Nanobody mutations at a ketosteroid isomerase interface

The target is ketosteroid isomerase from Niastella yeongjuensis: MLKNQALIKLAYVAFNARNIDAILEVMHPEVKWPMAWGGGYANGHDEVRDYWEKQWKELDPHVTPVGFRERENGTLEVEVAQLVKDLAGNILFDGKVFHVYVINDGLLQRMEIEQ

The starting nanobody, numbered sequentially along its chain, is: QVQLVESGGGLVQAGDSLRLSCAASGRTNGIWYLGWFRQAPGKERERVASINLLRDTTDYADSVKGRFTISRDNAKRTLYLQMNTLKPEDTAVYYCAASEFSGVQYWGQGTQVTVSS

Predicted structure:
């Protein structure tokens, strides 16, 4: 639990710093990461890198974990305070969402975004 | 907050055309991405066509370029997929999807398209 929370906190710090290499170091090679393109997943490190590079050309997201809960099915739920701006600084979203992680072999393997 | 309902699927012959519709209801003012996806038996769901509402751009999977056209009617809050020159390999359940800026995604329940030779 605490080890997995530290892993996720590190990933969010790296994401907010746009440090893709640092994020990928804590991701499973077979990671499945949801894409904002209307569904589907970026699969593996190369696709995740491509996805975030494209996203950051249009959006300026910032994520802050504010709570952690282990679900009955063994997934780790993170309550996230999320701020999304466009590149001009206009706020597009400011609110809370849940990130639900599957962690395998000490690495982030899958994430889902829930309301 | 957003409900999506697909319609227009059915059984058609190879070479035929079919138009899918996706009606959106609920709060849509945070949506920036709309798309059509499909899933054939035993395969993973794949993107077919999409609209990026921030850039007003469209994108297509290579397998459908030149045959399929995505469009929308803002007044009716409806997304369309015009599918021309259908092939048996286009057989799948087709899903409408929308994404909020938060990353939350909404999915319809799907509509079956079956293309017989």
């Amino acid at each position: 639990m605490l080890k997995n929370q530290a892993l996720i906190k590190l990933a969010y710090v790296a994401f907010n710093a746009r440090n893709i290499d640092a994020i990928l170091e804590v991701m499973h090679p077979e990671v499945k990461w949801p894409m904002a393109w209307g569904g589907g997943y970026a699969n593996g490190h190369d696709e995740v890198r491509d996805y975030w590079e494209k996203q950051w050309k249009e959006l300026d997201p910032h994520v802050t974990p504010v709570g952690f809960r282990e679900r009955e099915n063994g997934t780790l739920e993170v309550e996230v305070a999320q701020l999304v701006k466009d590149l001009a600084g206009n706020i597009l979203f400011d609110g809370k969402v849940f990130h639900v992680y599957v962690i395998n072999d000490g690495l982030l393997q899958r994430m889902e975004i829930e309301q | 907050q957003v409900q999506l309902v697909e319609s227009g699927g059915g059984l058609v012959q190879a070479g035929d055309s079919l138009r899918l519709s996706c009606a959106a209801s609920g709060r849509t003012n945070g949506i920036w991405y709309l798309g059509w996806f499909r899933q054939a038996p035993g395969k993973e769901r794949e993107r077919v066509a999409s609209i990026n509402l921030l850039r007003d751009t469209t994108d297509y999977a290579d397998s459908v370029k030149g045959r399929f056209t995505i469009s929308r009617d803002n007044a009716k809050r409806t997304l369309y997929l015009q599918m021309n020159t259908l092939k048996p390999e286009d057989t799948a359940v087709y899903y409408c999807a929308a994404s909020e800026f938060s990353g939350v995604q909404y999915w319809g329940q799907g509509t079956q398209v079956t293309v017989s030779s």

All structures and binding effects here come from prediction, so they are plausible estimates and not measurements.

If Y33D/N52G/S102A were introduced into the starting design, the first reference, binding would probably be compromised. In the reference, CDR1 Y33 and CDR2 N52 hydrogen-bond to the target's W37 backbone and E58, while CDR3 S102 lies against its F93 and bonds through the backbone to Q82. The mutant has no reliable pose, but losing a ring and polar groups together may remove too much support.

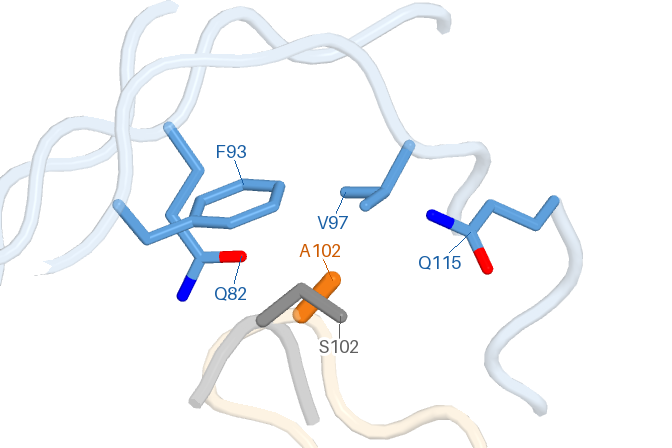
S102A near target Q82, F93, V97 and Q115, with the old side chain gray, the new one orange and target residues blue. Only one of the repeated predictions is pictured each time, with dashes for its possible hydrogen bonds; the text counts only contacts that most of the models share.

The R55Y/S102L/G103S mutant's predicted affinity decreases. CDR2 R55 forms a salt bridge with target E58, which neutral tyrosine cannot replace, and the other mutations enlarge CDR3 residues beside target F93 and I113. With no dependable pose, lost charge and crowding both remain possible causes.

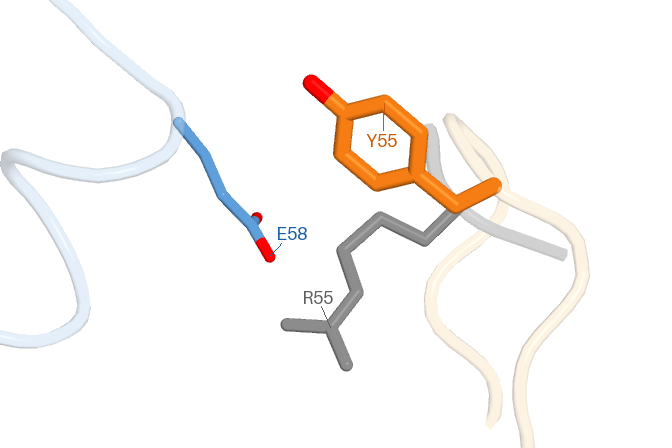
R55Y near target E58, laid onto the reference pose.

The S99R/G103V change is predicted to hurt binding. CDR3 S99 hydrogen-bonds to the backbone of target A36, and G103 just grazes target I113. The mutant cannot be placed with confidence; a long arginine and a branched valine may ask for more room than this loop has.

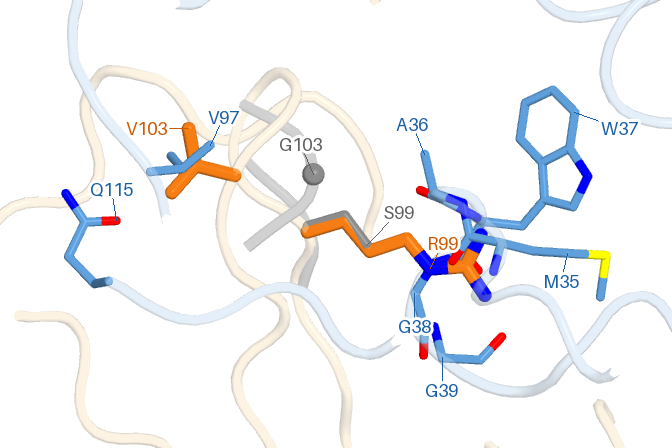
S99R/G103V near target M35 to G39, V97 and Q115, laid onto the reference pose.

With R55L/S99F/F101Y, binding would probably suffer. The mutant gives up the charge facing target E58 and the serine hydroxyl beside A36, and adds a hydroxyl to the CDR3 ring resting on target L59 and L92. Its pose is uncertain, and no single mutation can be blamed.

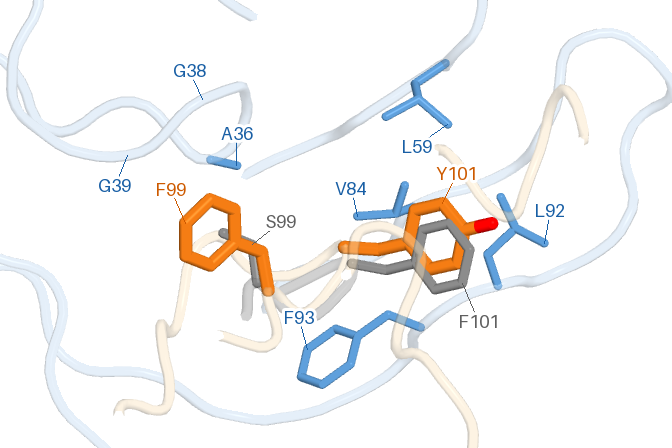
F101Y/S99F near target A36, G38, G39, L59, V84, L92 and F93.

The W32M/N52R mutant's computed affinity rises sharply, and it becomes the reference. In CDR1, M32 covers the same target residues as the tryptophan, A36, W37 and L59. R52 trades a hydrogen bond to target E58 for contact with W37. The binder's E100 and Q105 gain hydrogen bonds to target Q115 and the G40 backbone, and Y33 reaches target G39, while framework F37 leaves target G38. Flexible methionine and arginine may settle around the target's tryptophan more easily, though their contributions cannot be separated.

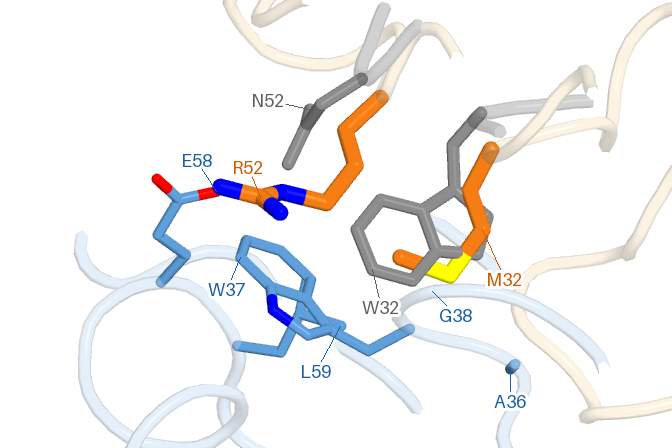
W32M/N52R near target A36, W37, G38, E58 and L59.

The G103Y/V104I change is expected to hurt binding badly. In the reference, G103 sits lightly against target A36 and I113, and V104 meets Q115. No credible pose emerges. Isoleucine is a modest addition, so a whole ring in place of glycine is the likelier, though unproven, problem.

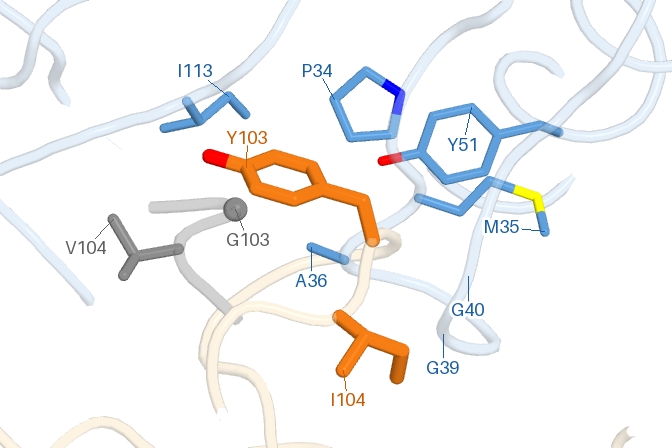
G103Y/V104I near target P34 to A36, G39, G40, Y51 and I113, laid onto the reference pose.

If F101L/Q105T/Y106D were made, binding would probably be severely compromised. These CDR3 positions supply the ring on target L59 and L92 and hydrogen bonds to the target's G40 backbone and Q115. Shorter side chains may fail to reach those partners, but the modelled pose is too uncertain to tell.

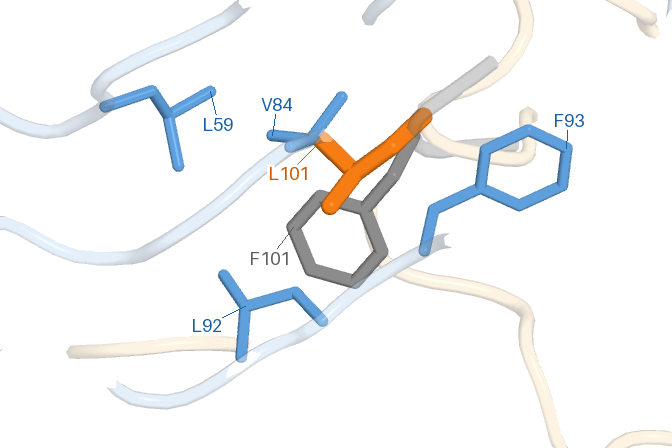
F101L near target L59, V84, L92 and F93.

The S99T/F101W mutant's predicted affinity drops steeply. T99 keeps contact with target A36 and adds a hydrogen bond to its backbone, and W101 still covers target L59 and L92. The binder's M32 loses target L59, perhaps displaced by the larger ring, but the contacts do little to explain so large a drop.

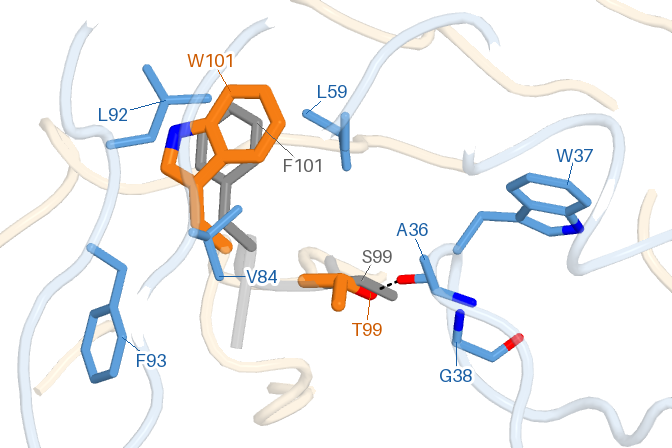
F101W/S99T near target A36 to G38, L59, V84, L92 and F93.

The G30K/Y33F/A98L change is predicted to help binding, and this mutant becomes the reference. CDR1 K30 reaches target L92, where glycine had no stable contact, and neighboring N29 now meets target F93. F33 lies on target W37 and G38, without the tyrosine's hydrogen bond to G38. Position 98 in CDR3 makes no lasting target contact before or after, and the binder's E100 and Y106 lose their bonds to target Q115. Wider CDR1 coverage of a hydrophobic patch, presumably through the lysine's carbon chain, may outweigh the lost bonds.

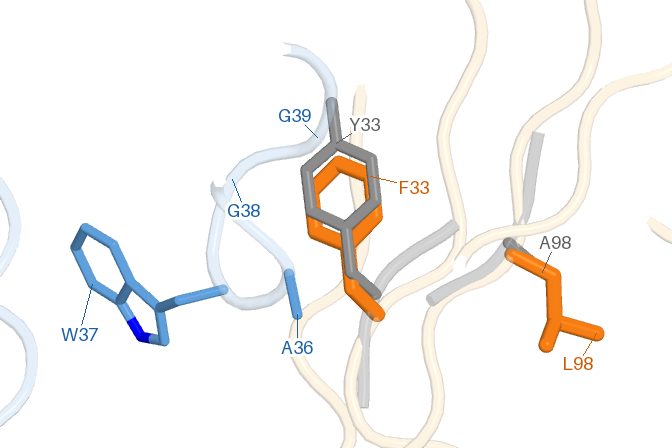
Y33F/A98L near target A36, W37, G38 and G39.

With M32I/S102N, binding would probably be much weaker. I32 touches target W37 and L59, whereas methionine in this reference touches A36 and W37. N102 keeps the serine's contacts and adds target V97 and a hydrogen bond to Q115. However, the binder's N29, K30 and L54 all leave the target's L92 and F93, suggesting that local gains come at the expense of the other loops' fit.

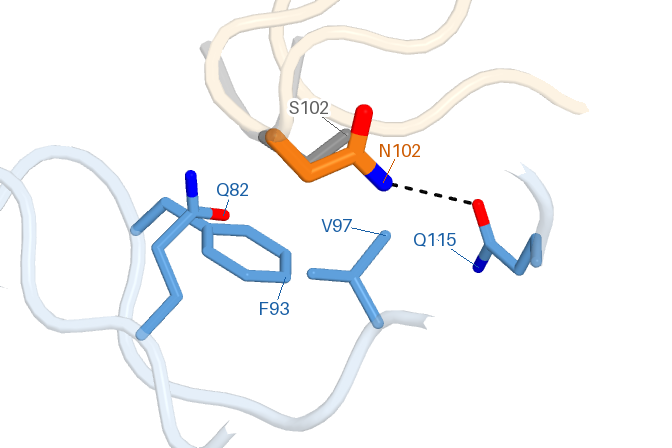
S102N near target Q82, F93, V97 and Q115.

The N29S/L54H/Q105I mutant's modelled affinity decreases. S29 still meets target F93, but in CDR2 the more polar H54 gives up target L92 and only brushes E58 and L59. I105 cannot make glutamine's side-chain hydrogen bond to the target's G40 backbone and hardly reaches M35 and A36. These losses seem to outweigh new contacts from F101 to target V84 and from Y106 to target Q115.

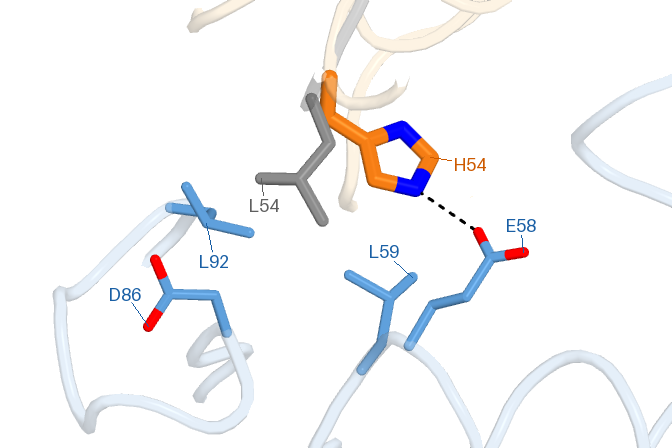
L54H near target E58, L59, D86 and L92.

The F101G/S102F/Q105R change is predicted to hurt binding severely. It strips the ring from target L59 and L92, puts a bulky one beside F93, and brings a charge to A36 and G40. There is no trustworthy pose, though uncovering the leucines is a plausible cost.

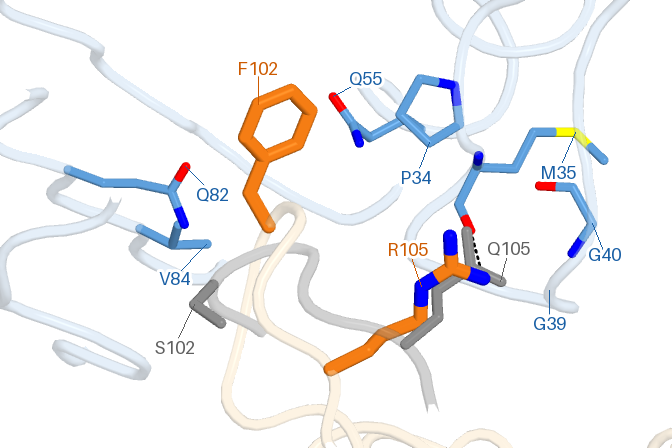
S102F/Q105R near target P34, M35, G39, G40, Q55, Q82 and V84.

If L54I/S102A were made, binding would probably be greatly compromised. I54 shifts from target L92 to D86, a poorer partner for a hydrocarbon. A102 stays on target F93 but loses the backbone hydrogen bond to Q82, and N29 leaves F93 as V104 gains target E114. Alanine has the same backbone groups as serine, so the lost bond suggests that the loop has moved.

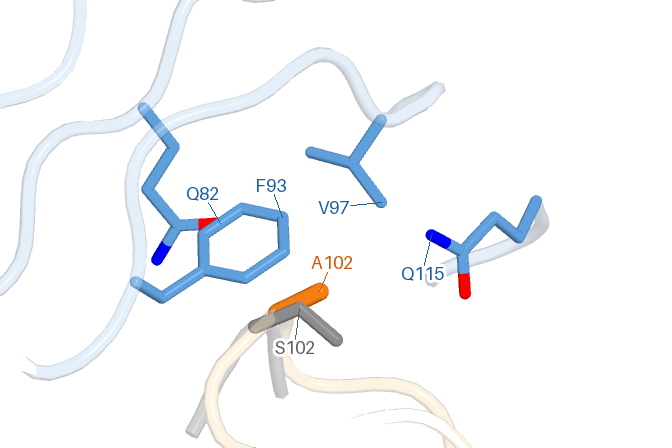
S102A near target Q82, F93, V97 and Q115.

The N29F/K30F/Q105V mutant's expected affinity falls a long way. Phenylalanines might seem suited to target F93 and L92, but adjacent rings may not fit this stretch of CDR1, and valine has no polar group for the target's G40 backbone. Without a settled pose, neither explanation can be checked.

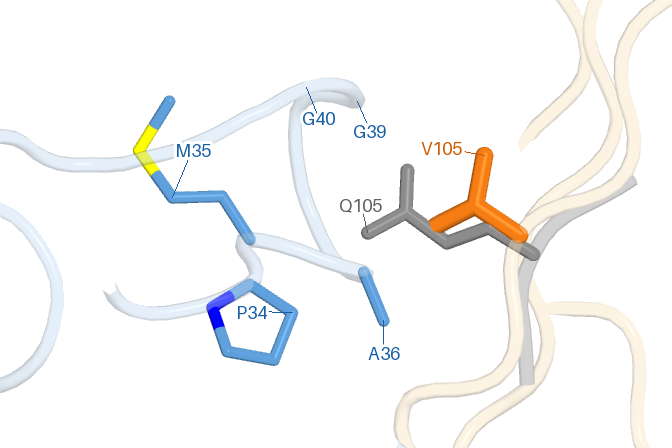
Q105V near target P34 to A36, G39 and G40, laid onto the reference pose.

The R52K/F101L/S102A change is predicted to hurt binding greatly. K52 stays on target W37, L101 adds target V84 and F93 to the leucines, and Q105 gains a bond to the target's M35 backbone. Yet A102 again loses target Q82, and the binder's N29, M32 and L54 lose target F93, A36 and L92, respectively. The wider reach of L101 apparently does not make up for a looser fit elsewhere.

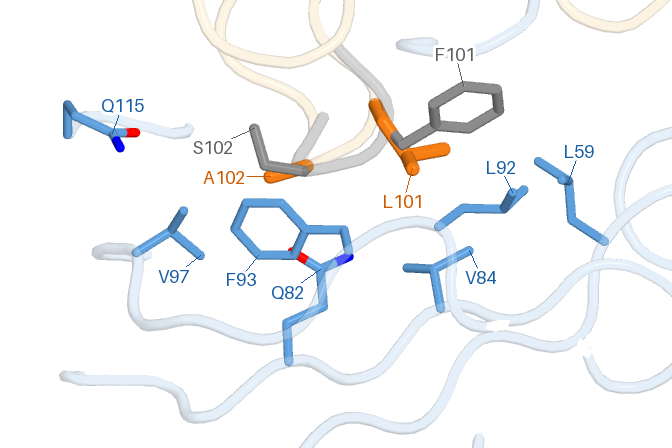
F101L/S102A near target L59, Q82, V84, L92, F93, V97 and Q115.

With F33Y/F101Y/Q105Y, binding would probably improve, and this mutant becomes the reference. Y33 restores the hydrogen bond to the target's G38 backbone, and Y101 adds V84 to L59 and L92. Y105 replaces glutamine's bond to G40 with bonds to the backbone of target M35, A36, W37 and G39, laying its ring along that loop, while framework W107 gains G39. A ring with a hydroxyl seems well suited to a loop rich in glycine and accessible backbone, although no mutation is isolated. The contact of L54 with target L92 and the bond from S102 to target Q82 both disappear, so neither looks essential.

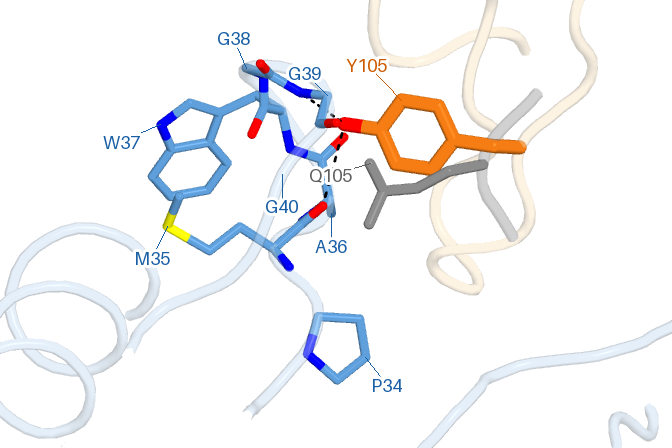
Q105Y near target P34 to G40.

The S99E/G103P mutant's computed affinity decreases sharply. E99 exchanges serine's hydrogen bond to the target's A36 backbone for bonds to W37 and G38, P103 presses closer to target A36 and I113, and S102 regains target Q82. Meanwhile the binder's Y33 and F37 lose their bond and contact with target G38, and M32 loses L59. Burying a charge or stiffening CDR3 with proline may cost more than the new contacts return.

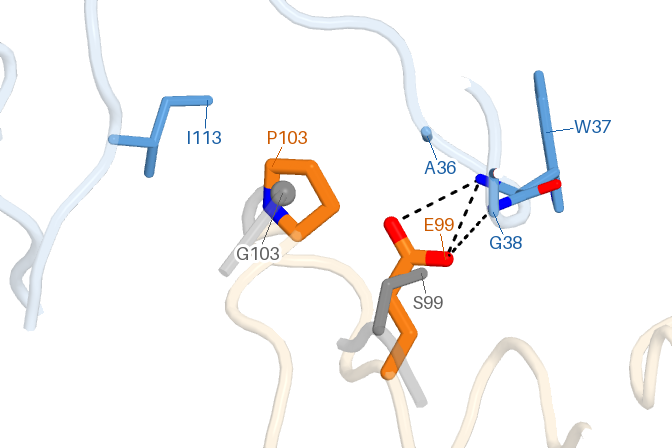
S99E/G103P near target A36, W37, G38 and I113.

The Y33L/E100S change is predicted to hurt binding. L33 keeps target W37 but loses all hold on G38, and S100 drops glutamate's faint contact with target Q115. The binder's S99 and Y105 lose backbone partners at target A36 and M35, and M32 leaves L59, though L54 gains D86. The ring at 33 may help seat its neighbors on the target loop.

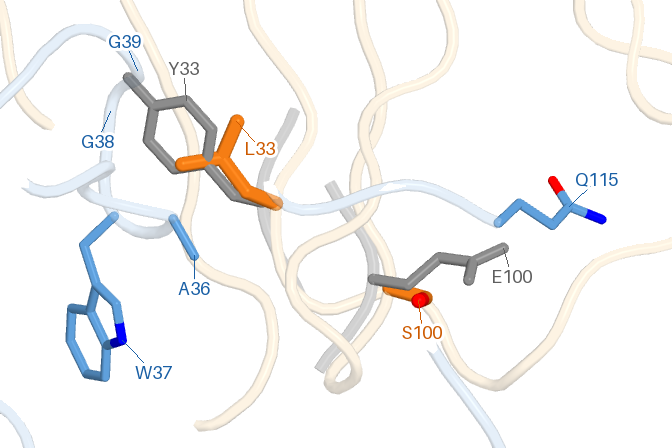
Y33L/E100S near target A36 to G39 and Q115.

The best design carries G30K/W32M/N52R/A98L/F101Y/Q105Y, with Y33 restored. It has a confidently modelled interface and is predicted to bind far better than the start: QVQLVESGGGLVQAGDSLRLSCAASGRTNKIMYLGWFRQAPGKERERVASIRLLRDTTDYADSVKGRFTISRDNAKRTLYLQMNTLKPEDTAVYYCALSEYSGVYYWGQGTQVTVSS

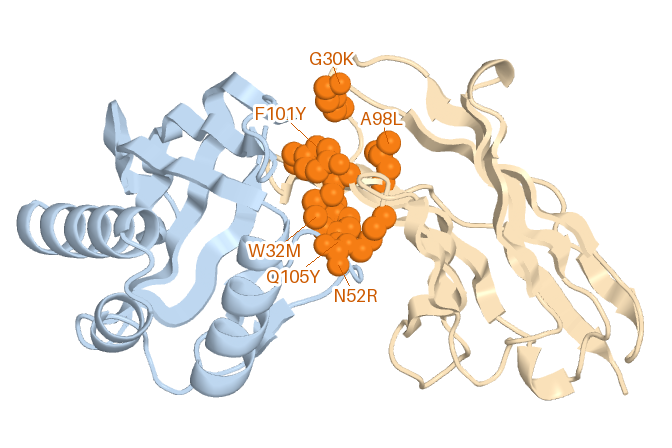
The final complex, with the target pale blue, the binder pale orange and side chains that differ from the start as orange spheres.

The predictions favor a binder that wraps the target's M35 to G39 loop with rings and hydrogen-bonding groups. Tyrosines at binder positions 33 and 105 supply both, supported by S99 and framework F37 and W107. Flexible M32 and R52 flank target W37, and R52 also forms a salt bridge with E58 in the final model. The target's hydrophobic L59, V84, L92 and F93 are best covered by tyrosine or phenylalanine at 101, along with N29, K30 and S102, while V104 meets target Q115.

The predictions also favor keeping S99, S102 and G103, since every mutant altering one of them fares worse, and they disfavor mutants with a nonaromatic residue at 33, tryptophan or a smaller residue at 101, or a short branched residue at 105. Each mutation comes with others, so these preferences are inferences. Extra local contacts are best distrusted when the neighboring loops lose their own.